# Substitutions in a nanobody against a metallopeptidase family protein

The target, a metallopeptidase family protein from Bacteria candidate phyla: MDHKDFETLIADAVNSLPQSIRDKIRNVAFLVDENTMGNLLGLYHGVPNTHKPLYHPFLPDTITIYRKTIEQEARSAGEQLEKVVKRVVWHEIGHHLGFGEKKIRELEKKWAKEERI

The starting nanobody: EVQLVESGGGVVQPGGSLRLSCAASGFTISSDILYWYRQAAGIERELIASINSDGITYYVDSVKGRFTISRDNSENTMYLQMNSLRAEDTGLYYCASLRIIVPDTGAGIEYWGQGTLVTVSS

A model of the two together, with the target as the first chain:
């Protein structure tokens, strides 16, 4: 898949989040990594940005999206690529918002019910 | 293809000046946040300067007053003017762009150049 098409899947994943969640997102940058890091699908790097949106006005939190690992996961699971991308993006956005793994899994189910189409 | 290409690196004496360029192709930079990073041998890249789409700039303390970041949206190019260069400025200089893909959130995609080498030595 072309890297521009993959970027569109990331944008669609963010746009599909409920508005209440989108209002809380601040200064996040996605890096599409063509290399692999073990079995990782995505990785959040940053200081949780709960109440300090201007700590460094131009320096965003970074979420790395491992394209090849995601594509392999979609193939092996027989899942549409956009669904795997959305699952990874939503999960890492949960970290950006300051949530732990258990809470993120709960929120993902709630977000799926409230998803914008 | 989407590319950022740095140029203008070279060898210069302490106290000298260089101007780095970062040319974008395959996309336009007019609404992007643009960055310069540098990487000395054996250490992680460090952010040194940034400029947003409104022209507002940021510099780390070690380069403030000596380096100037600028953008020329009509040429789809960003620049770093480096004055009063010091030995510790030696390193690979990378440009990066954050292209906003979801404006209401500020979420974006980062792109990176391959780097241009600056060597400051007597």
């Amino acid at each position: 898949m072309d890297h521009k098409d993959f970027e569109t899947l990331i944008a669609d994943a963010v746009n599909s989040l409920p508005q209440s969640i989108r209002d809380k997102i601040r200064n996040v940058a996605f890096l599409v990594d063509e290399n692999t890091m073990g079995n990782l699908l995505g990785l959040y790097h940053g200081v949780p940005n709960t109440h300090k949106p201007l700590y460094h006005p131009f320096l965003p939190d970074t979420i790395t999206i491992y394209r090849k690992t995601i594509e392999q996961e979609a193939r092996s699971a027989g899942e549409q690529l956009e669904k795997v991308v959305k699952r990874v993006v939503w999960h890492e956005i949960g970290h950006h918002l300051g949530f732990g793994e258990k809470k993120i899994r709960e929120l993902e189910k709630k977000w799926a019910k409230e998803e914008r189409i | 293809e989407v590319q950022l290409v740095e140029s203008g690196g070279g060898v210069v004496q302490p106290g000298g000046s260089l101007r780095l360029s970062c040319a974008a192709s395959g996309f336009t930079i007019s609404s992007d946040i643009l960055y310069w990073y540098r990487q000395a041998a054996g250490i992680e890249r460090e952010l040194i300067a940034s400029i947003n789409s409104d022209g507002i700039t940021y510099y780390v303390d070690s380069v403030k007053g000596r380096f100037t970041i600028s953008r020329d949206n009509s040429e789809n190019t960003m620049y770093l003017q480096m004055n009063s260069l010091r030995a510790e400025d030696t390193g690979l200089y990378y440009c990066a762009s954050l292209r906003i893909i979801v404006p209401d959130t500020g979420a974006g995609i980062e792109y990176w150049g391959q780097g241009t080498l600056v060597t400051v030595s007597s």

The site on the target spans a helical face (Glu7, Ile10, Ala11, Val14, Asn15), nearby Arg22 and Ile25, a strand from Val28 to Val32, and a loop from His56 to Pro60. The binder's CDR3 loop pairs with the strand through backbone hydrogen bonds and lays side chains against the helix.

Every structure and binding effect described here is computed, not measured. Numbering is sequential along each chain. Substitutions are always in the binder, and each round is compared with the parent sequence, the best design so far.

## Round 1: Arg99Lys and Ile109Met

What follows from a different positive group and an unbranched hydrophobic side chain in CDR3?

The pair is expected to enhance affinity, and both are kept. Lys99 preserves arginine's salt bridge to target Glu7 and adds packing against it. Met109 touches target Glu7 and Ile10, as isoleucine does, but also reaches Phe30 and Val32, plausibly because it is longer and more flexible.

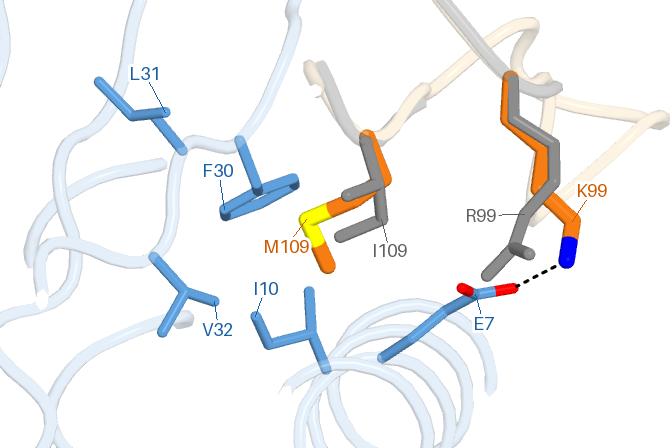
Arg99Lys and Ile109Met near target Glu7, Ile10, Phe30 and Val32, with old side chains gray, new ones orange and target residues blue. Each close-up shows one of several predicted models, with close polar atoms joined by dashes; the discussion ignores those that don't recur across predictions.

## Round 2: Tyr35Leu and Ile101Met

How do leucine in CDR1 and methionine in CDR3 fare?

Expected affinity falls sharply, and no reliable pose emerges, so the parent sequence stands. There, Ile101 rests on target Glu7, Ile10 and Ala11, while Tyr35 only grazes target Phe58. Isoleucine's branched shape may suit the helix, but either substitution could be responsible.

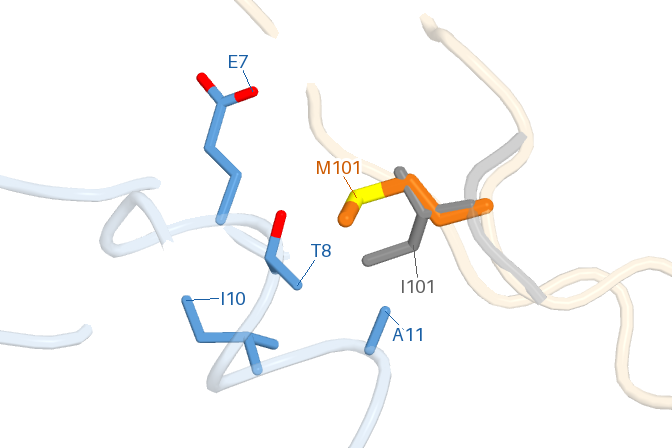
Ile101Met beside target Glu7, Ile10 and Ala11.

## Round 3: Tyr35Met and Met109Phe

What if CDR1 gives up a ring and CDR3 acquires one?

Affinity is expected to stay about level, and neither is adopted. Phe109 meets the same four target residues as methionine, suggesting room for a ring. Position 35 remains marginal, brushing target Leu59 instead of Phe58.

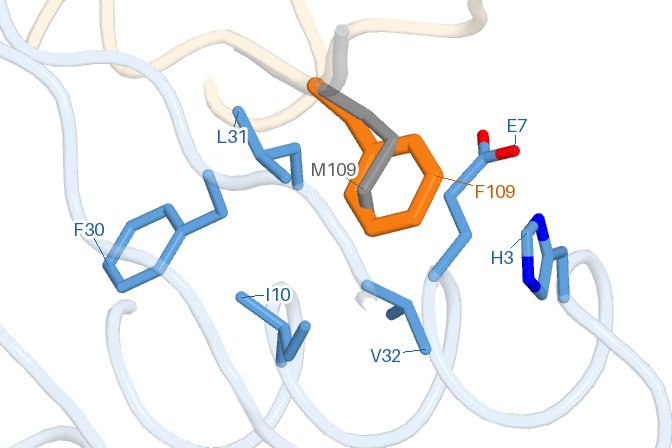
Met109Phe among target Glu7, Ile10, Phe30 and Val32.

## Round 4: Val102Gln and Thr105Trp

What comes of enlarging two CDR3 residues?

This is expected to reduce affinity, so both are dropped. Gln102 trades valine's packing on target Ala11 and Val14 for hydrogen bonds to Asn15 and Tyr55. Trp105 adds target Val14 to threonine's contacts with Arg22 and Ile25. The new bonds may not repay the lost nonpolar fit.

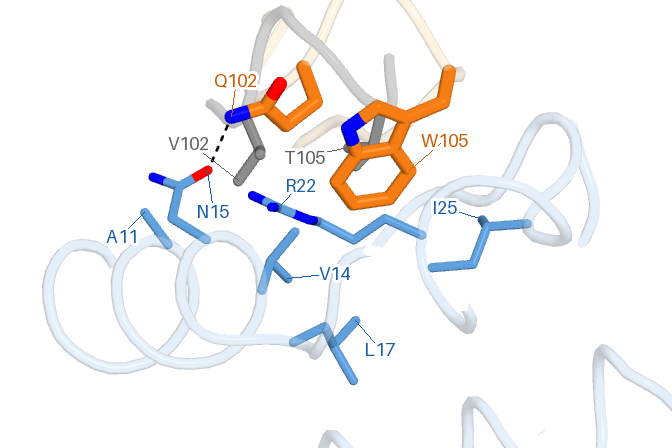
Val102Gln and Thr105Trp near target Ala11, Val14, Asn15 and Arg22.

## Round 5: Lys99Tyr and Met109Arg

Does it matter where CDR3 carries its positive charge?

Moving it this way is expected to reduce affinity greatly, and the variant, which cannot be placed with confidence, is discarded. Tyrosine cannot replace lysine's salt bridge to target Glu7, and arginine would bring charge to the nonpolar patch around target Ile10 and Phe30.

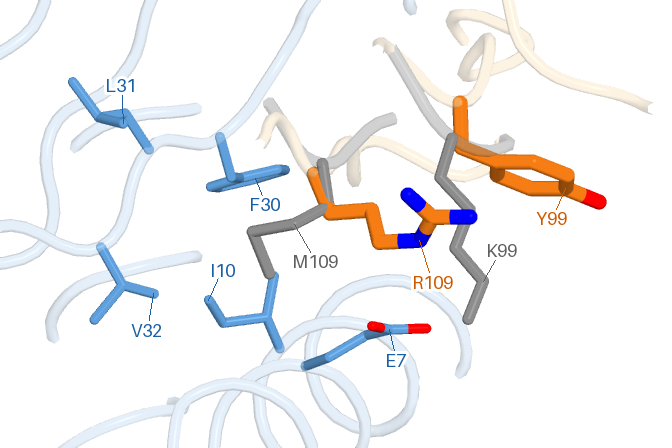
Lys99Tyr and Met109Arg laid onto the parent's pose, near target Glu7, Ile10 and Phe30.

## Round 6: Asn52Asp and Gly108Ser

What do an acid in CDR2 and a hydroxyl in CDR3 do?

Together they are expected to enhance affinity, and both join the parent sequence. Ser108 keeps glycine's backbone bonds with target Val28 and Phe30 and adds a side-chain hydrogen bond to the Val28 backbone. That may steady the strand pairing, although Asp52 could contribute indirectly; neither it nor asparagine holds a lasting target contact.

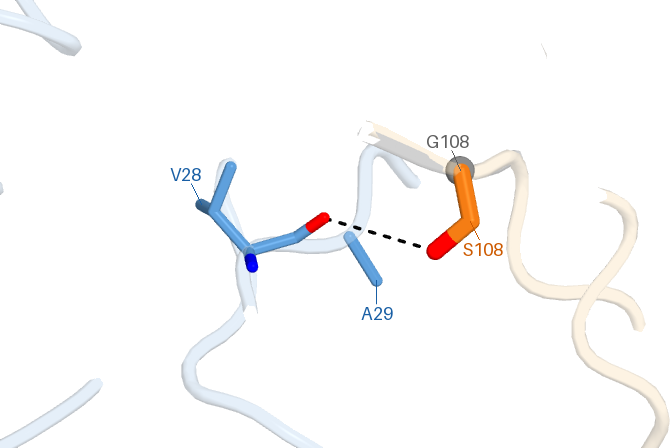
Gly108Ser beside target Val28 and Ala29.

## Round 7: Tyr58Phe and Val102Trp

How does removing a CDR2 hydroxyl combine with a large CDR3 ring?

A steep loss of affinity is expected, and both are rejected. Binder Phe58 retains tyrosine's contact with target Pro57 and adds target Phe58. Trp102 extends valine's contacts to target Phe30 and Asn15, but binder Lys99 and Ile101 lose target Glu7. The bulky ring may displace CDR3 along the helix.

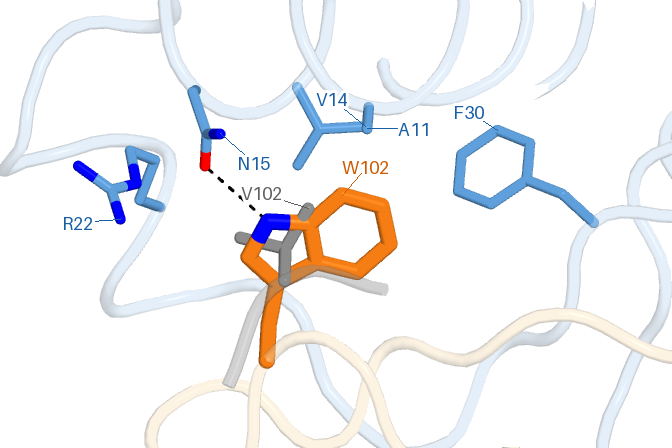
Val102Trp among target Ala11, Val14, Asn15 and Phe30.

## Round 8: Tyr58Arg and Ser108Asp

What happens when CDR2 and CDR3 each take on a charge?

Predicted affinity drops heavily, with no trustworthy pose, and neither is kept. The ring that rests on target Pro57 is gone. Aspartate also cannot donate a side-chain hydrogen bond as serine can, and may be repelled by the target strand's carbonyl oxygens.

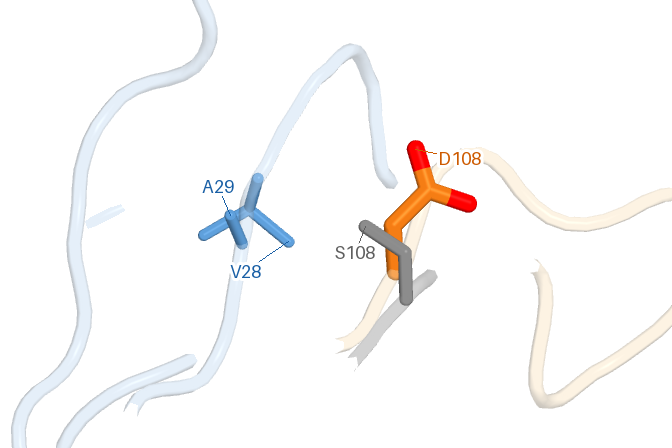
Ser108Asp next to target Val28 and Ala29.

## Round 9: Lys99Glu and Ser108Asn

How does CDR3 respond to a reversed charge and an added amide?

The combination is expected to reduce affinity and is set aside. Glu99 loses lysine's hold on target Glu7, as like charges would suggest. Asn108 keeps serine's bonds and touches target Ala29, but binder Asp104 loses its salt bridge to target Arg22.

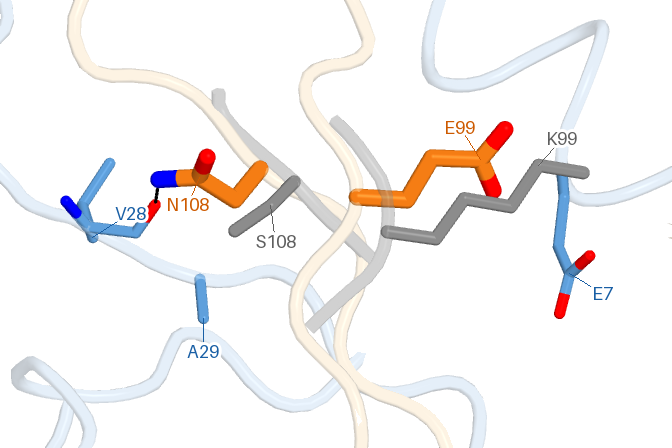
Lys99Glu and Ser108Asn with target Glu7, Val28 and Ala29.

## Round 10: Asp104Lys and Glu110Tyr

What is the effect of replacing two CDR3 acids?

Reduced affinity is expected, so the parent sequence stays. Lys104 cannot pair with target Arg22 as aspartate does. Tyr110 keeps the backbone bond to target Phe30 and lies against Ala29 and Pro60, but forfeits glutamate's hydrogen bond to Thr62. The added packing apparently fails to offset the losses.

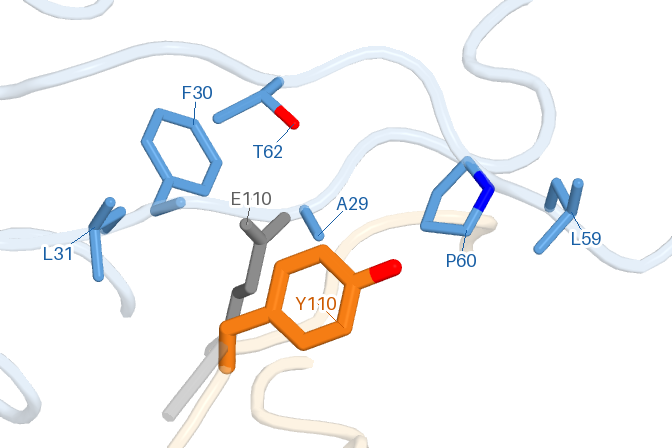
Glu110Tyr near target Ala29, Phe30, Pro60 and Thr62.

## Round 11: Val102Leu and Glu110Asn

What if one CDR3 side chain grows while another shrinks?

These substitutions are expected to reduce affinity, and neither carries forward. Leu102 keeps valine's contacts and adds target Asn15, while Asn110 loses the bond to target Thr62 without gaining packing. Either that uncompensated loss or a poorer fit at 102 could explain the result.

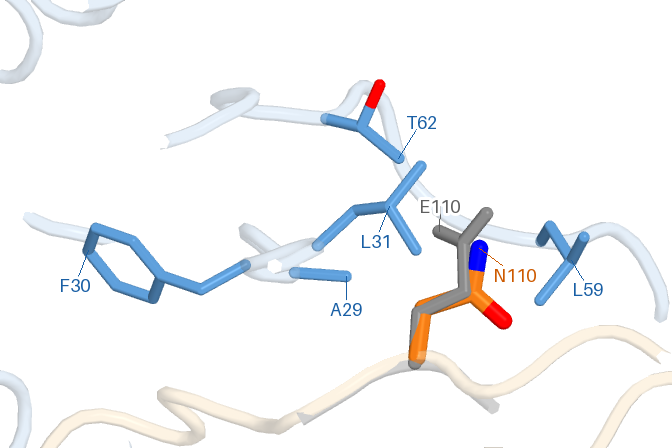
Glu110Asn near target Phe30, Leu59 and Thr62.

## Round 12: Leu98Phe and Ser108Tyr

What do two more aromatic rings do in CDR3?

They are expected to reduce affinity and are dropped. Phe98 keeps target Pro60 but swaps Leu59 for Ala29. Tyr108 also meets target Ala29, yet lacks serine's side-chain bond to Val28. Contacts to target Arg22 and Ile25 are lost elsewhere, suggesting that the rings shift the loop.

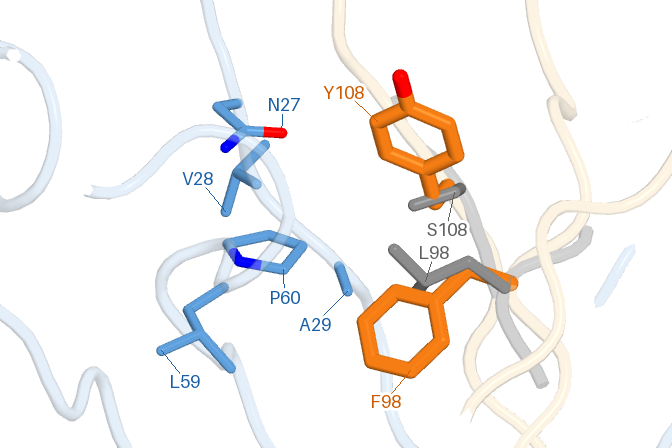
Leu98Phe and Ser108Tyr with target Val28, Ala29, Leu59 and Pro60.

## Round 13: Tyr35Phe and Leu98Arg

How does a less polar CDR1 combine with a charge early in CDR3?

Expected affinity declines, leaving the parent sequence unchanged. Both positions exchange target Leu59 for Phe58, and binder Trp112 loses target Leu59 too. This nonpolar target loop probably suits leucine better than arginine, though the two substitutions are not separated.

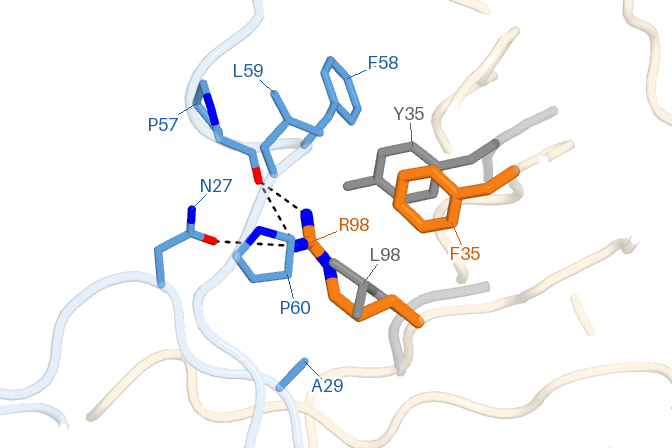
Tyr35Phe and Leu98Arg beside target Phe58, Leu59 and Pro60.

## Round 14: Ala107Asp and Ser108Asn

What happens when two small CDR3 neighbours become larger and more polar?

The pair is expected to reduce affinity severely, yields no dependable pose, and is rejected. Ala107 lightly touches target Val14, Val28 and Phe30, nonpolar surroundings for an acid. Since Asn108 still permits a pose in round 9, Asp107 is the likelier cause.

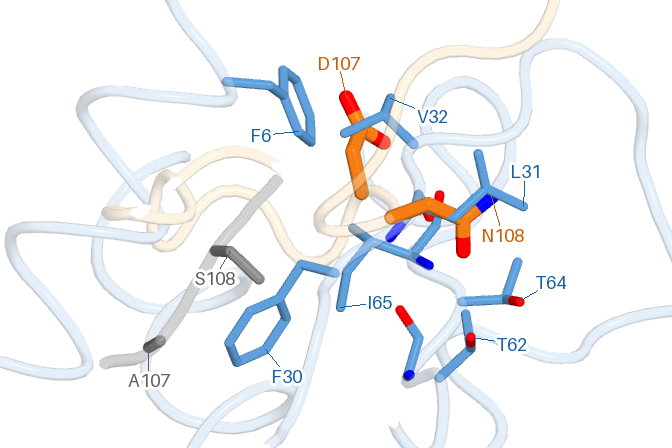
Ala107Asp and Ser108Asn laid onto the parent's pose, near target Phe30, Leu31, Val32 and Thr62.

## Round 15: Met109His and Glu110Trp

How do adjacent rings near the end of CDR3 fare?

A large reduction in affinity is expected, and neither is kept. With the pose uncertain, any explanation is tentative. Histidine may be too polar for methionine's place on target Ile10 and Phe30, and tryptophan too bulky for glutamate's place by target Thr62.

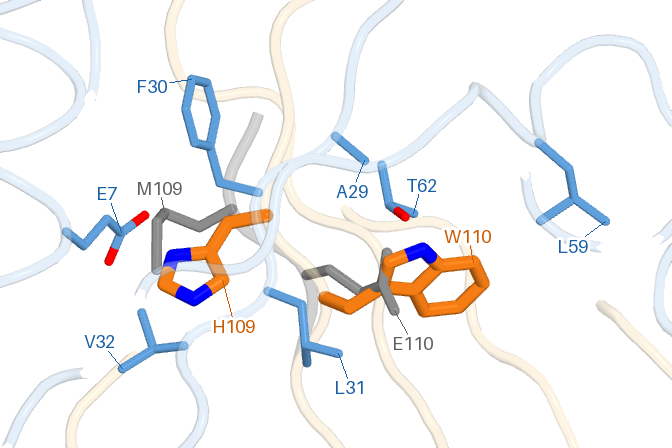
Met109His and Glu110Trp with target Glu7, Phe30, Leu59 and Thr62.

## Round 16: Thr105Val and Met109Phe

What results from swapping a CDR3 hydroxyl for a methyl, alongside phenylalanine at 109?

This is expected to reduce affinity, so the parent sequence stands. Val105 keeps threonine's contacts with target Arg22 and Ile25, and Phe109 adds target His3 and Val32. Binder Asp104 loses its salt bridge to target Arg22, but the contacts offer no clear explanation.

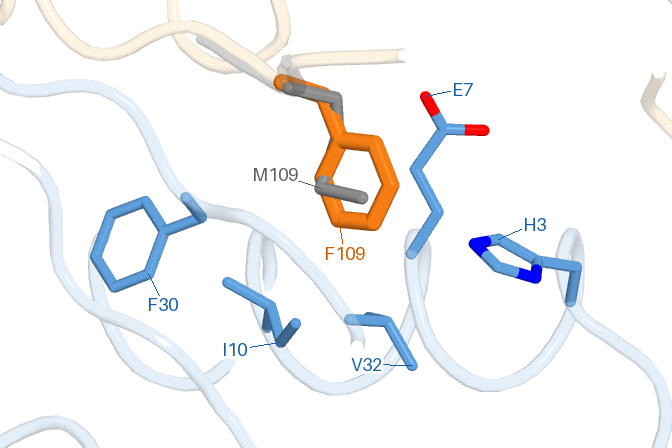
Met109Phe among target His3, Glu7, Ile10, Phe30 and Val32.

## Round 17: Thr105Val and Glu110Leu

What if that CDR3 valine comes with leucine at 110 instead?

This pairing is expected to enhance affinity, and both are adopted. Val105 now reaches target Val14 as well as Arg22 and Ile25. Leu110 keeps the backbone bond to target Phe30 and trades the Thr62 hydrogen bond for packing on Leu59. The added nonpolar contact seems to outweigh that loss and the loss of binder Ser108's side-chain bond.

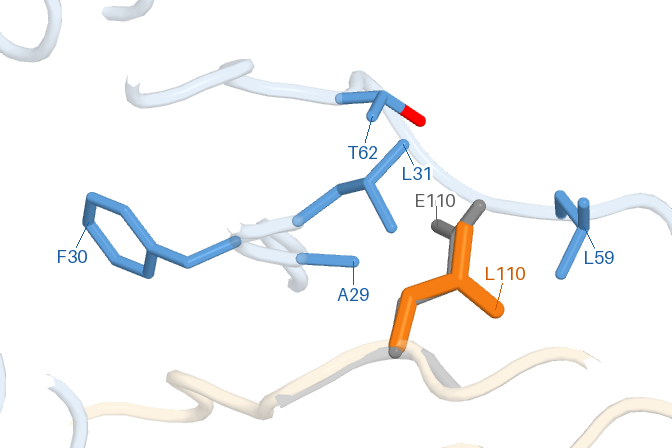
Glu110Leu near target Phe30, Leu59 and Thr62.

## Round 18: Gly106Lys and Ser108Thr

Do a long side chain and an extra methyl matter in mid-CDR3?

Expected affinity is essentially unchanged, and the parent sequence is retained. Both positions keep their backbone bonds to the target strand, and Thr108 adds a side-chain bond to target Val28. The lysine side chain finds no partner, so the backbone probably does the work at 106.

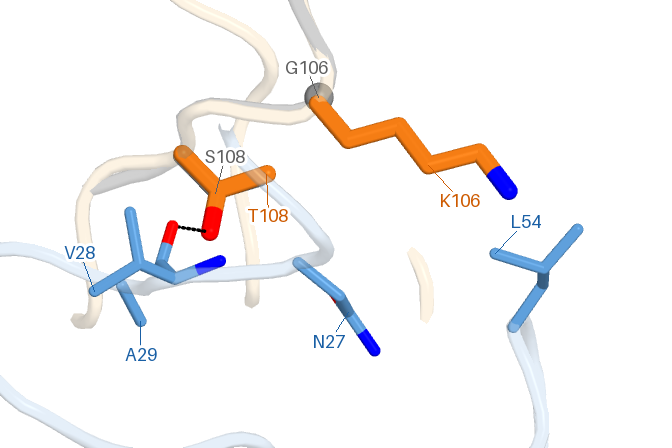
Gly106Lys and Ser108Thr beside target Asn27, Val28 and Ala29.

## Round 19: Val105Ile and Ser108Ala

What does CDR3 make of one more carbon and one less hydroxyl?

The change is expected to reduce affinity and is not kept. Ile105 holds target Val14 and Ile25 and gains a backbone bond to Asn27, but loses Arg22. Ala108 preserves serine's backbone bonds. The lost packing or the missing hydroxyl may be responsible.

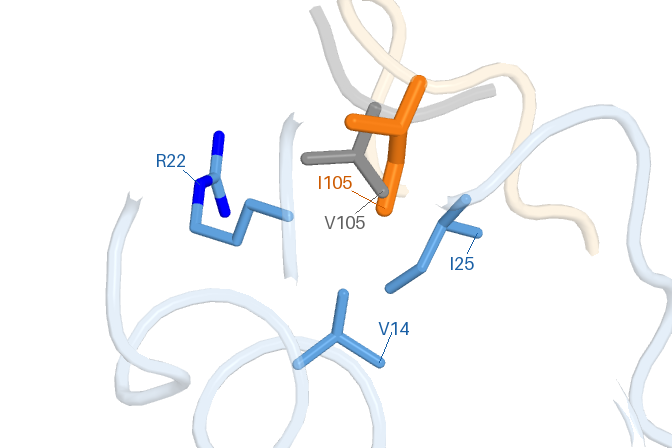
Val105Ile with target Val14, Arg22 and Ile25.

## The final design

The best design overall comes from round 17: EVQLVESGGGVVQPGGSLRLSCAASGFTISSDILYWYRQAAGIERELIASIDSDGITYYVDSVKGRFTISRDNSENTMYLQMNSLRAEDTGLYYCASLKIIVPDVGASMLYWGQGTLVTVSS

It carries Asn52Asp, Arg99Lys, Thr105Val, Gly108Ser, Ile109Met and Glu110Leu. Together they are expected to enhance affinity greatly over the start, with moderate confidence in the modelled interface.

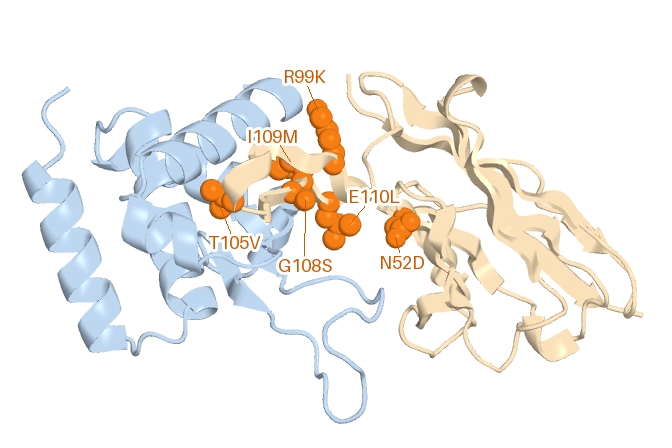
The final complex, with the target pale blue, the binder pale orange and side chains that differ from the start as orange spheres.

## What this target wants from a binder

The predictions favor a CDR3 whose backbone at 106, 108 and 110 pairs with target Val28 and Phe30. Because substitutions come in pairs, individual side-chain preferences are inferences. Position 108 appears to suit a small hydroxyl residue, serine or threonine, while 106 tolerates lysine.

Along the helix, the favored binder has lysine at 99 for target Glu7, isoleucine at 101, valines at 102 and 105 around target Val14, and methionine at 109 against target Ile10 and Phe30. Binder leucines at 98 and 110 cover target Leu59, joined by binder Tyr35, Tyr37 and Trp112.

The predictions argue against removing the positive charge at 99, enlarging the valines at 102 or 105, placing acids at 107 or 108, and putting arginine or histidine at 109 or aromatic rings at 98 or 110. They favor moderately sized nonpolar side chains that add packing while preserving the strand pairing and the salt bridge to target Glu7.